Target, a KNR4-like cell wall assembly and cell proliferation coordinating protein from Pseudobacteroides: MGRYDEFLYQLIKKGIRSSFERMPKDEINVITKEHPGVPADYIEYLEEIGYGDIGDNYFMLYGGLVQASEIYEESKAEKLKDIVFLGDYYNGHSIGFSKKGEWEMVEVDDKHNITFLNTSFESFIKNKLDEFLGMLSY

Starting design, a 93-residue minibinder: LTPEQRERMRRNGPIIIRAIHYAKYLAQKNKELLKEKGSVENPEEKEEEVREKADSLIAQLEAVMADPNATDEQLKALLEGVWALEREVDALE

Modelled complex:
């Protein structure tokens, strides 16, 4: 029984075709090997729903985690070195996990300020999925 | 695809997607800053210059994303281009 079965049921019930790309097991294994301790709810989302654009330029979930050094120049990346990034809002704000503690959800704004979201990935992403479904109802 | 190509494309995909989104954001941010400043010489020309740089970077990033033979050095050069564009836009603030 999957964490995201209700969302999948809503897609079928409403006849919505999504562009999400479920990740194969071998690609999931690469992520979990590279990131020991990565939250299970994030991994299960990649397996059950998959990465891709949530909404029309609302939130992009990546097909993997990105190091700060891979997307910020060196001086800025050093300040963010304990964060791995899972997606972005298309507006210069990015979402990630802080590896310094217990993989807490954080948002990094376009001035590189870190805000702790105080939510699980599951709760965060379900909110995004609910907004996606609401956009289609408009 | 060889296993090495597949792994490189898997690893680089998220990096490229983020870079594309950021380049688009920088072009929009630049346009908004030019409108706010009001005193910038030739703002339409300056806006188009940054937009063209962003569009060129985006097109090249899309090509790298689709090319199994693209190198990490090519991607790094494009990322440096995006960071240079960021510095140019940030200078307006």
């Amino acid at each position: 029984m999957g964490r995201y079965d209700e969302f999948l049921y809503q897609l079928i019930k409403k006849g919505i075709r999504s562009s999400f790309e479920r990740m194969p097991k071998d690609e999931i294994n690469v992520i979990t090997k590279e990131h020991p301790g990565v939250p299970a709810d994030y991994i299960e989302y990649l397996e059950e729903i998959g990465y891709g654009d949530i909404g029309d330029n609302y939130f992009m979930l990546y097909g993997g985690l990105v190091q700060a050094s891979e997307i910020y120049e060196e001086s800025k990346a050093e300040k963010l070195k304990d964060i791995v990034f899972l997606g972005d809002y298309y507006n210069g704000h990015s979402i990630g996990f802080s590896k310094k503690g217990e993989w807490e959800m954080v948002e990094v704004d376009d001035k590189h300020n870190i805000t702790f979201l105080n939510t699980s990935f599951e709760s965060f992403i379900k909110n995004k999925l609910d907004e996606f479904l609401g956009m289609l109802s408009y | 695809l060889t296993p090495e190509q597949r792994e490189r494309m898997r690893r680089n995909g998220p990096i490229i997607i983020r870079a594309i989104h950021y380049a688009k954001y920088l072009a929009q941010k630049n346009k908004e800053l030019l409108k706010e400043k009001g005193s910038v010489e030739n703002p339409e020309e300056k806006e188009e210059e940054v937009r063209e740089k962003a569009d060129s970077l985006i097109a090249q990033l899309e090509a790298v994303m689709a090319d199994p033979n693209a190198t990490d050095e090519q991607l790094k050069a494009l990322l440096e281009g995006v960071w240079a564009l960021e510095r140019e836009v940030d200078a307006l603030e």

The site combines an acidic rim (Glu27, Glu34, Glu70, Glu73) with a more hydrophobic stretch around Met60, Tyr62 and Ile71, and extends to Asp88, Tyr90 and Asp110. The binder lays its first helix across this surface, while its third helix meets target residues 71 to 76. All structures and effects here are computational, with each outcome decided by a prediction model's interface score and not by experiment. The starting design is the first lead.

Ile15His is predicted to impair binding. Both side chains rest against the target's Glu70, so no lost contact explains the result. A flat, polar ring may simply fit less well than a branched aliphatic group.

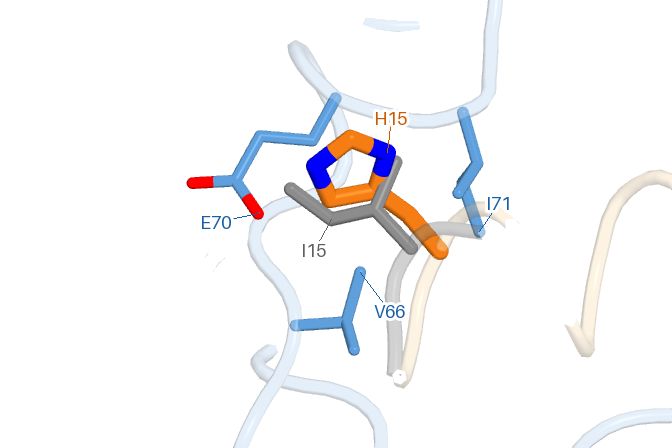
Ile15His beside target Val66, Glu70 and Ile71, with the old side chain gray, the new one orange and target residues blue. Only one of the repeated predictions is pictured each time, with dashes for its possible hydrogen bonds; only those that persist from model to model count as bonds in the text.

With Glu7Lys, predicted affinity decreases. The mutation removes a like-charge pairing with target Glu34, but the lysine only grazes target Glu27. Binder Arg10 and Arg11 gain salt bridges, while Ile15 leaves target Glu70 and His21 loses its contacts with target Met60 and its hydrogen bond to Asp88. Those losses may outweigh the better charge match.

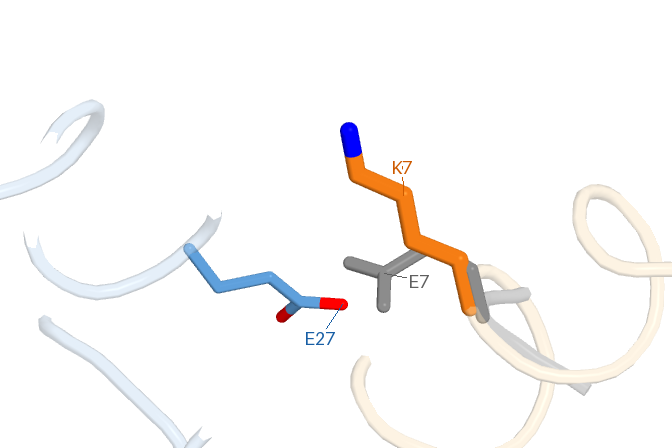
Glu7Lys near target Glu27, with the old binder laid onto the new pose.

Arg10Leu + Ile17Trp + Tyr22Trp + Glu86Asp is inferior by the score. Leu10 still touches target Glu27, but gives up the packing on Val30 and the salt bridge to Glu34. Trp17 loses the contact with target Met60, whereas Trp22 stays on Gly92 and Asp86 keeps the bridge to Lys76. Positions 10 and 17 are the likelier causes, though neither is isolated.

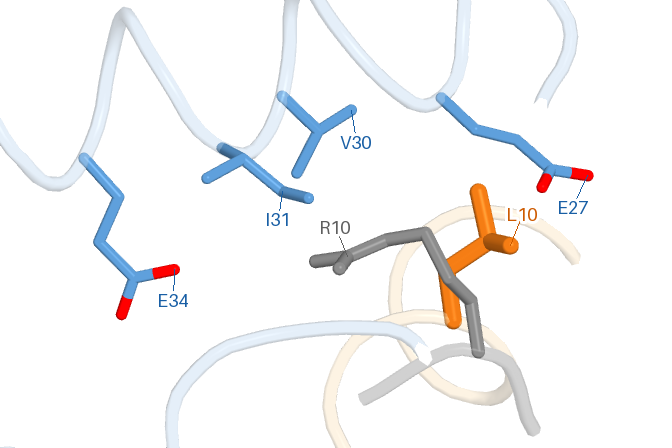
Arg10Leu among target Glu27, Val30, Ile31 and Glu34.

Ile15Met is computed to be unfavorable. Methionine lies against target Glu70 just as isoleucine does. Since it is also hydrophobic, the inference is that shape matters here as well as polarity.

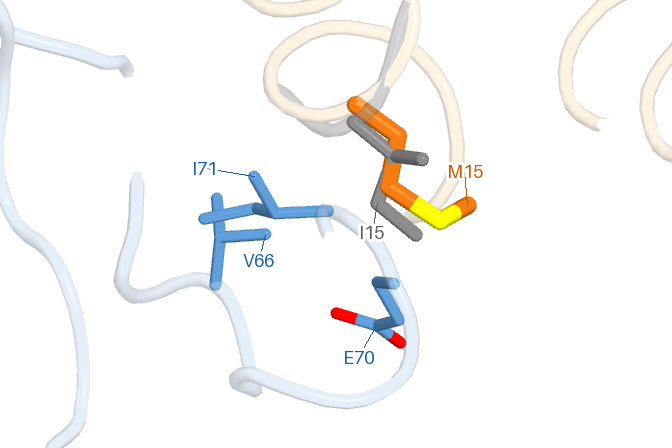
Ile15Met beside target Val66, Glu70 and Ile71.

His21Ser is predicted to bind better and becomes the current lead. Histidine packs against target Met60, Asp88 and Tyr90 and hydrogen-bonds to Asp88. Serine keeps that bond and the Tyr90 contact with much less bulk. Binder Pro14 now reaches target Gly63, while Arg18 loses its contacts with target Asp88 and Ser94. The smaller side chain may let the helix settle more comfortably.

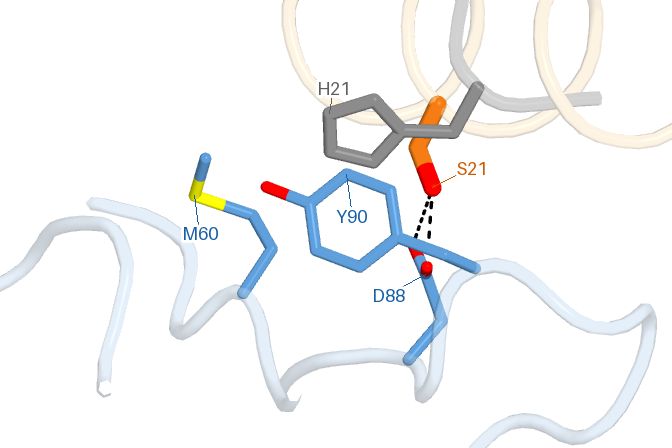
His21Ser with target Met60, Asp88 and Tyr90.

Predicted affinity decreases sharply with Tyr25Arg. The tyrosine covers target Asn91 and Gly92, but arginine touches only Asn91. The binder shifts, and its Arg10 leaves target Val30 and Glu34 for a salt bridge with Glu27. A broad ring lying on this loop appears to help set the position of the whole helix.

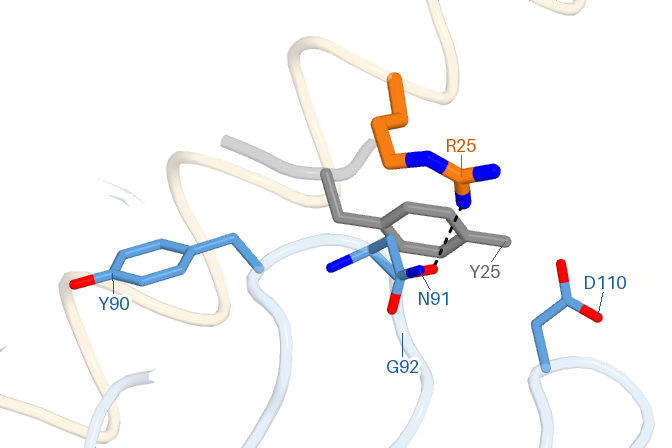
Tyr25Arg beside target Tyr90, Asn91, Gly92 and Asp110.

Pro14Leu leaves predicted binding about the same. Leucine retains the packing on target Gly63 and Gly64 and adds Tyr62, and binder Arg11 gains salt bridges to target Glu34 and Glu70. The extra contacts bring no clear benefit, and the current lead keeps its proline.

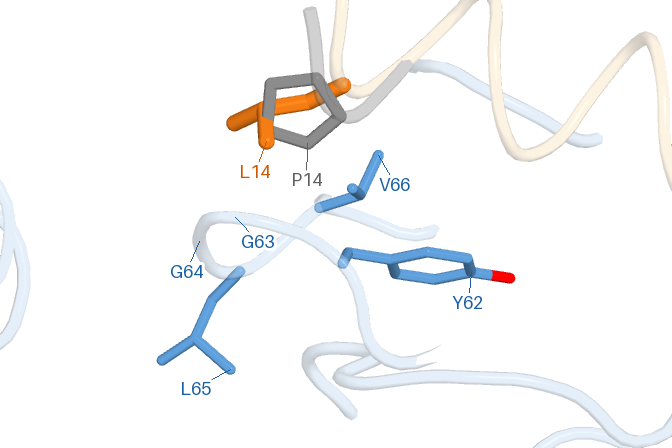
Pro14Leu against target residues Tyr62 through Val66.

Pro14Tyr + Arg18Gln + Trp83Phe + Arg87Asn is predicted to bind far worse. The model cannot place this mutant with confidence, so its contacts are unknown. In the current lead, these positions engage the target's Gly63 and Gly64, Tyr62, and the stretch from Ile71 to Glu73. Both helices change at once, and no single mutation can be blamed.

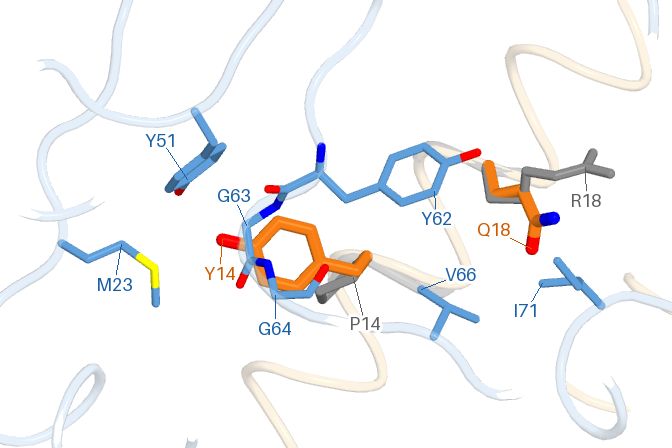
Pro14Tyr and Arg18Gln laid onto the earlier design's pose, near target Tyr62, Gly63, Gly64 and Ile71.

Ser21Lys + Tyr25Gln + Trp83Phe + Asp90Thr is far inferior by the score, and the binder moves. Lys21 hydrogen-bonds to target Asn57 instead of Asp88, and Gln25 trades the packing on Asn91 and Gly92 for a bond to the Tyr90 backbone. Phe83 still covers target Ile71, Tyr72 and Glu73, but has no indole NH to donate to the Ile71 backbone. Thr90 gives up a marginal contact with target Lys76. The loss of Tyr25 echoes Tyr25Arg, though the causes cannot be separated.

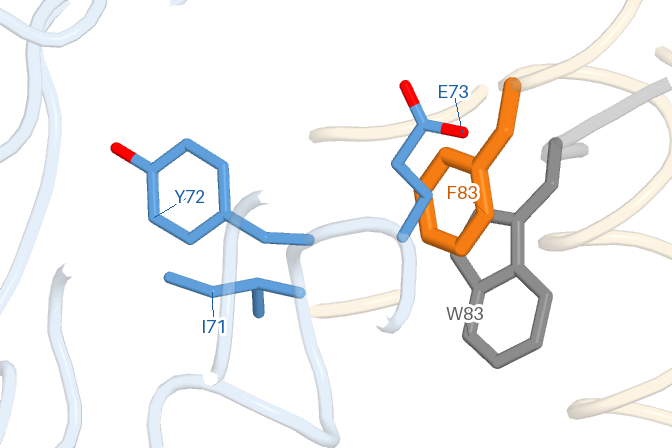
Trp83Phe against target Ile71, Tyr72 and Glu73.

Glu7Phe + Ser21His + Leu79Tyr + Glu93Gly is predicted to impair binding. Phe7 and Tyr79 find new packing on target Glu27 and Ile71, respectively, and Gly93 drops a faint contact with Lys111. In the shifted pose, His21 touches target Asn57 and Tyr90 without bonding to Asp88, and binder Arg10 again leaves Val30 and Glu34. The result fits a preference for serine at 21 without isolating it.

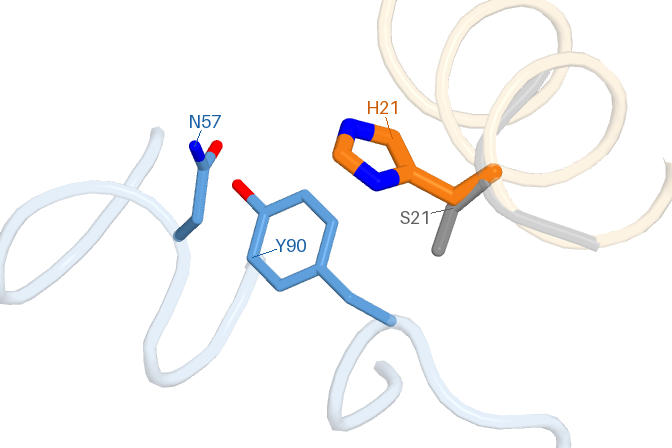
Ser21His near target Asn57 and Tyr90, with the old binder laid onto the new pose.

Arg18Ala is computed to be favorable and is carried forward. Arginine packs on target Tyr62 and Ile71 and hydrogen-bonds to Tyr72. Alanine keeps just the Tyr62 contact, while binder Ile15 gains target Val66. The arginine's hydrogen bond may not repay the cost of confining a long, charged side chain against a largely hydrophobic patch.

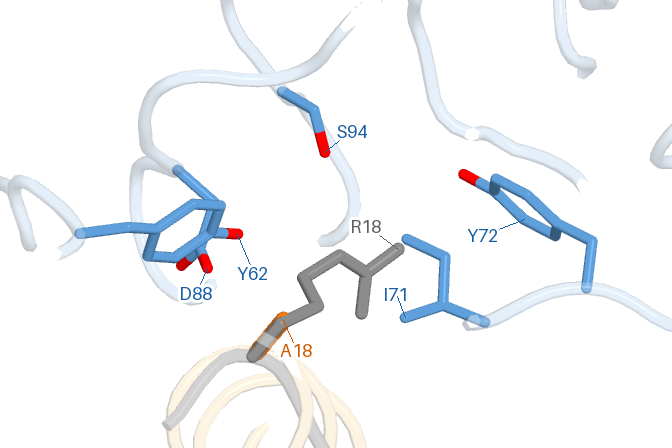
Arg18Ala with target Tyr62, Ile71, Tyr72, Asp88 and Ser94.

With Tyr22Lys + Lys24Arg + Ala27Arg + Val82Ile, predicted affinity increases, and this mutant becomes the current lead. Arg24 keeps the lysine's packing on target Tyr90 and adds a hydrogen bond to Asn57. Position 22 exchanges slight contact with target Gly92 for slight contact with Ile71 and Tyr72, and binder Arg27 and Ile82 make no lasting contact. Binder Tyr25 now packs on target Asp110, and binder Asp90 bridges to Lys76. Added positive charge may suit the acidic surface, but the credit belongs to the set.

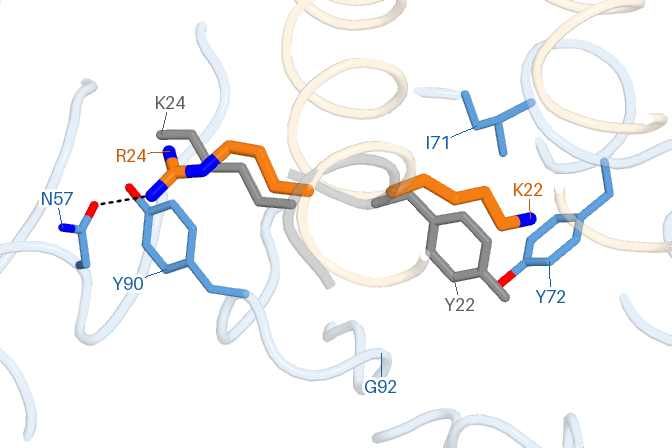
Lys24Arg and Tyr22Lys near target Asn57, Ile71, Tyr72, Tyr90 and Gly92.

Leu79Lys is computed to be roughly neutral and is not kept. Leucine only brushes target Glu70 and Ile71, whereas lysine packs against Glu70 and forms a salt bridge with it. Meanwhile, binder Ile15 loses target Val66 and Tyr25 loses target Asp110, which may cancel the gain.

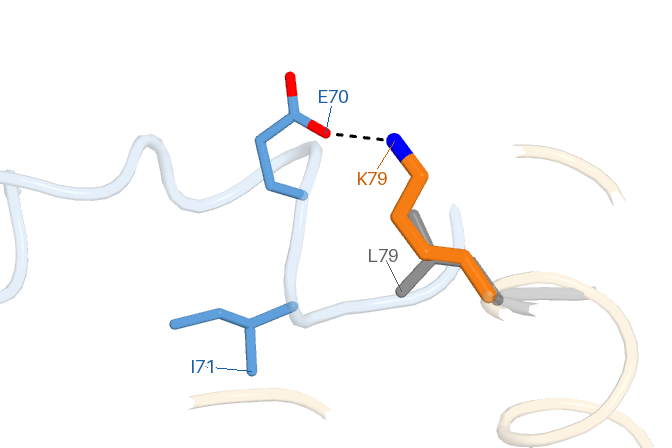
Leu79Lys beside target Glu70 and Ile71.

Ile17Ala + Ala18Tyr + Arg24Lys + Arg27Ala makes little difference to predicted affinity, so the current lead stands. Ala17 retains the contacts with target Met60 and Tyr62, and Tyr18 touches Tyr62 and Ile71, as alanine does in the current lead. Lys24 also bonds to target Asn57, so that interaction does not require arginine, and position 27 stays out of contact. Position 18 can evidently hold a large ring, at least with a smaller neighbor at 17.

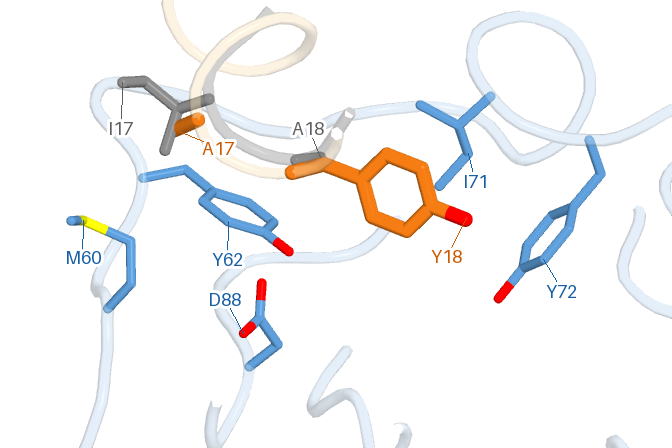
Ala18Tyr and Ile17Ala with target Met60, Tyr62, Ile71, Tyr72 and Asp88.

Arg6Asn is level with the current lead by the score and is not adopted. Neither side chain holds a contact with the target, consistent with a position outside the working interface.

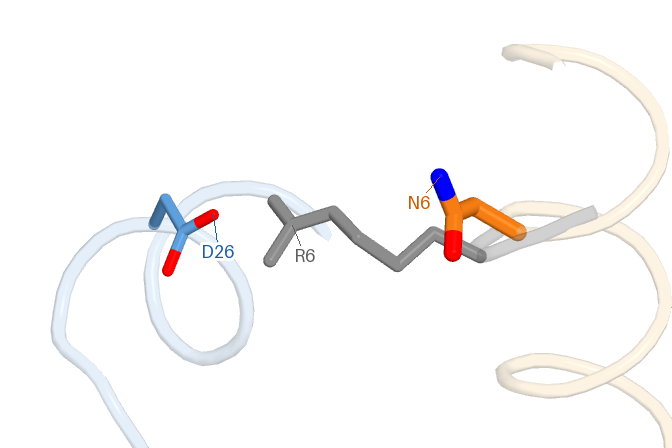
Arg6Asn near target Asp26.

Arg10Lys + Ile15His + Ala18Val + Leu79Tyr is computed to be strongly unfavorable. Despite keeping its charge, Lys10 loses the arginine's contacts with target Glu27, Val30 and Glu34. His15 keeps target Glu70 but loses Val66, which Val18 picks up, and Tyr79 makes no stable contact. Binder Arg24 also loses its bond to target Asn57. Ile15His is unfavorable alone in the starting design, and the loss at position 10 plausibly adds to that.

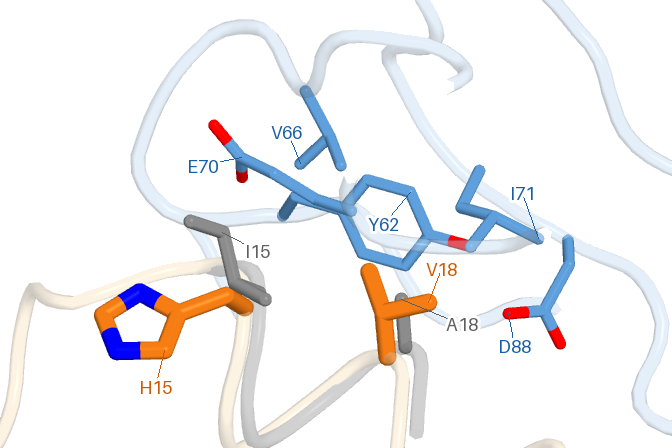
Ala18Val and Ile15His among target Tyr62, Val66, Glu70, Ile71 and Asp88.

Pro14His is predicted to bind worse. Histidine stays on target Gly63 and Gly64 and also reaches Val66, so the contacts alone do not explain the decline. Since leucine is tolerated in an earlier lead, a polar ring may be a poorer match for this loop than an aliphatic side chain.

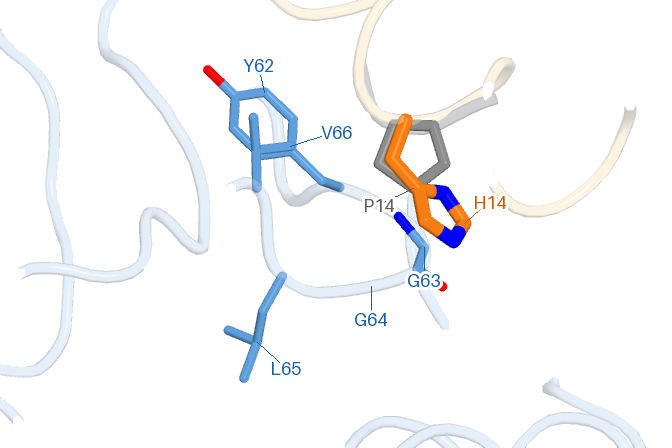
Pro14His against target residues Tyr62 through Val66.

Predicted affinity hardly moves with Arg6His, and the current lead is retained. Histidine skims target Asp26 and Glu27, where arginine has no consistent partner. As with asparagine, this peripheral position seems to matter little.

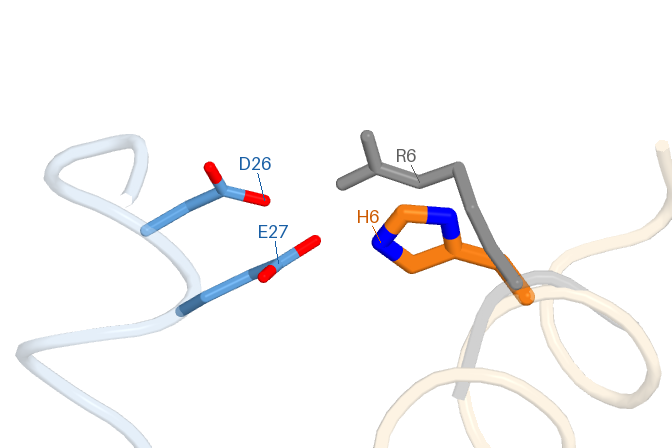
Arg6His near target Asp26 and Glu27.

Ile15Phe is predicted to impair binding. The ring keeps isoleucine's contacts with target Val66 and Glu70, but binder Arg24 loses its packing on target Tyr90. Together with histidine and methionine, this suggests that the spot favors isoleucine's compact, branched shape.

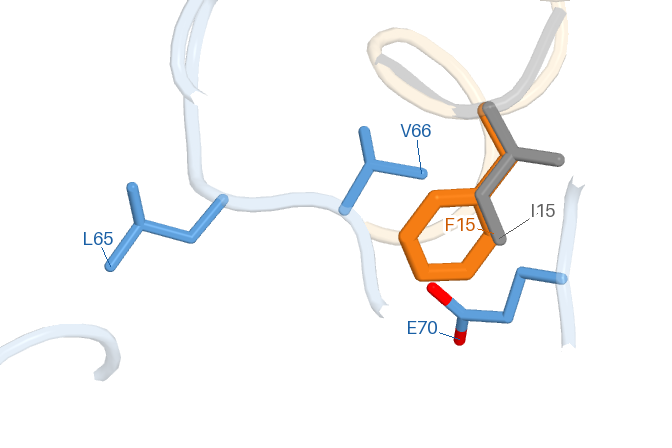
Ile15Phe beside target Leu65, Val66 and Glu70.

The best design carries Arg18Ala + His21Ser + Tyr22Lys + Lys24Arg + Ala27Arg + Val82Ile. It has a confidently modelled interface and is predicted to bind far better than the start.

Final sequence: LTPEQRERMRRNGPIIIAAISKARYLRQKNKELLKEKGSVENPEEKEEEVREKADSLIAQLEAVMADPNATDEQLKALLEGIWALEREVDALE

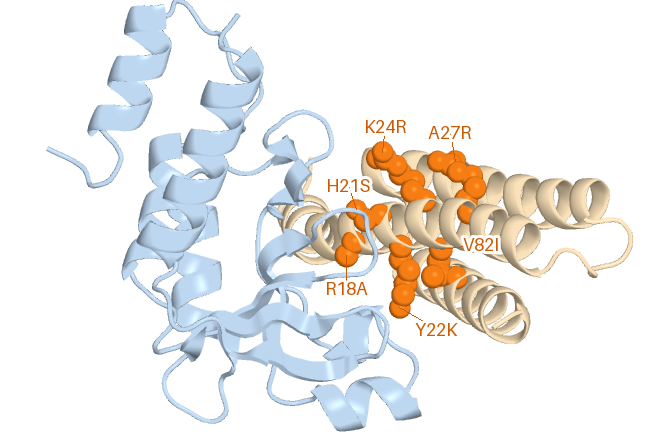
The final complex, with the target pale blue, the binder pale orange and side chains that differ from the start as orange spheres.

For this target, the predictions favor a first helix with isoleucine at 15 against target Val66 and Glu70, a small hydrogen-bonding serine at 21 for Asp88, and tyrosine at 25 over Asn91, Gly92 and Asp110. At 18, facing target Tyr62 and Ile71, alanine is preferred to arginine, although tyrosine is tolerated in one combination. Proline or leucine suits position 14 over the target's glycines, and arginine or lysine at 24 can reach Asn57 and Tyr90.

Binder Arg10, bridging to target Glu34, and Trp83, bonded to the target's Ile71 backbone, also look worth keeping, though both are changed only alongside other mutations. The third helix adds salt bridges from Arg87 to target Glu73 and from Glu86 and Asp90 to target Lys76, while position 6 appears permissive.

The predictions argue against histidine at 14, histidine, methionine or phenylalanine at 15, arginine at 25 and lysine at 7. They also discourage adding positive charge merely because the target is acidic, since new salt bridges bring no predicted gain in mutants that lose packing along the first helix.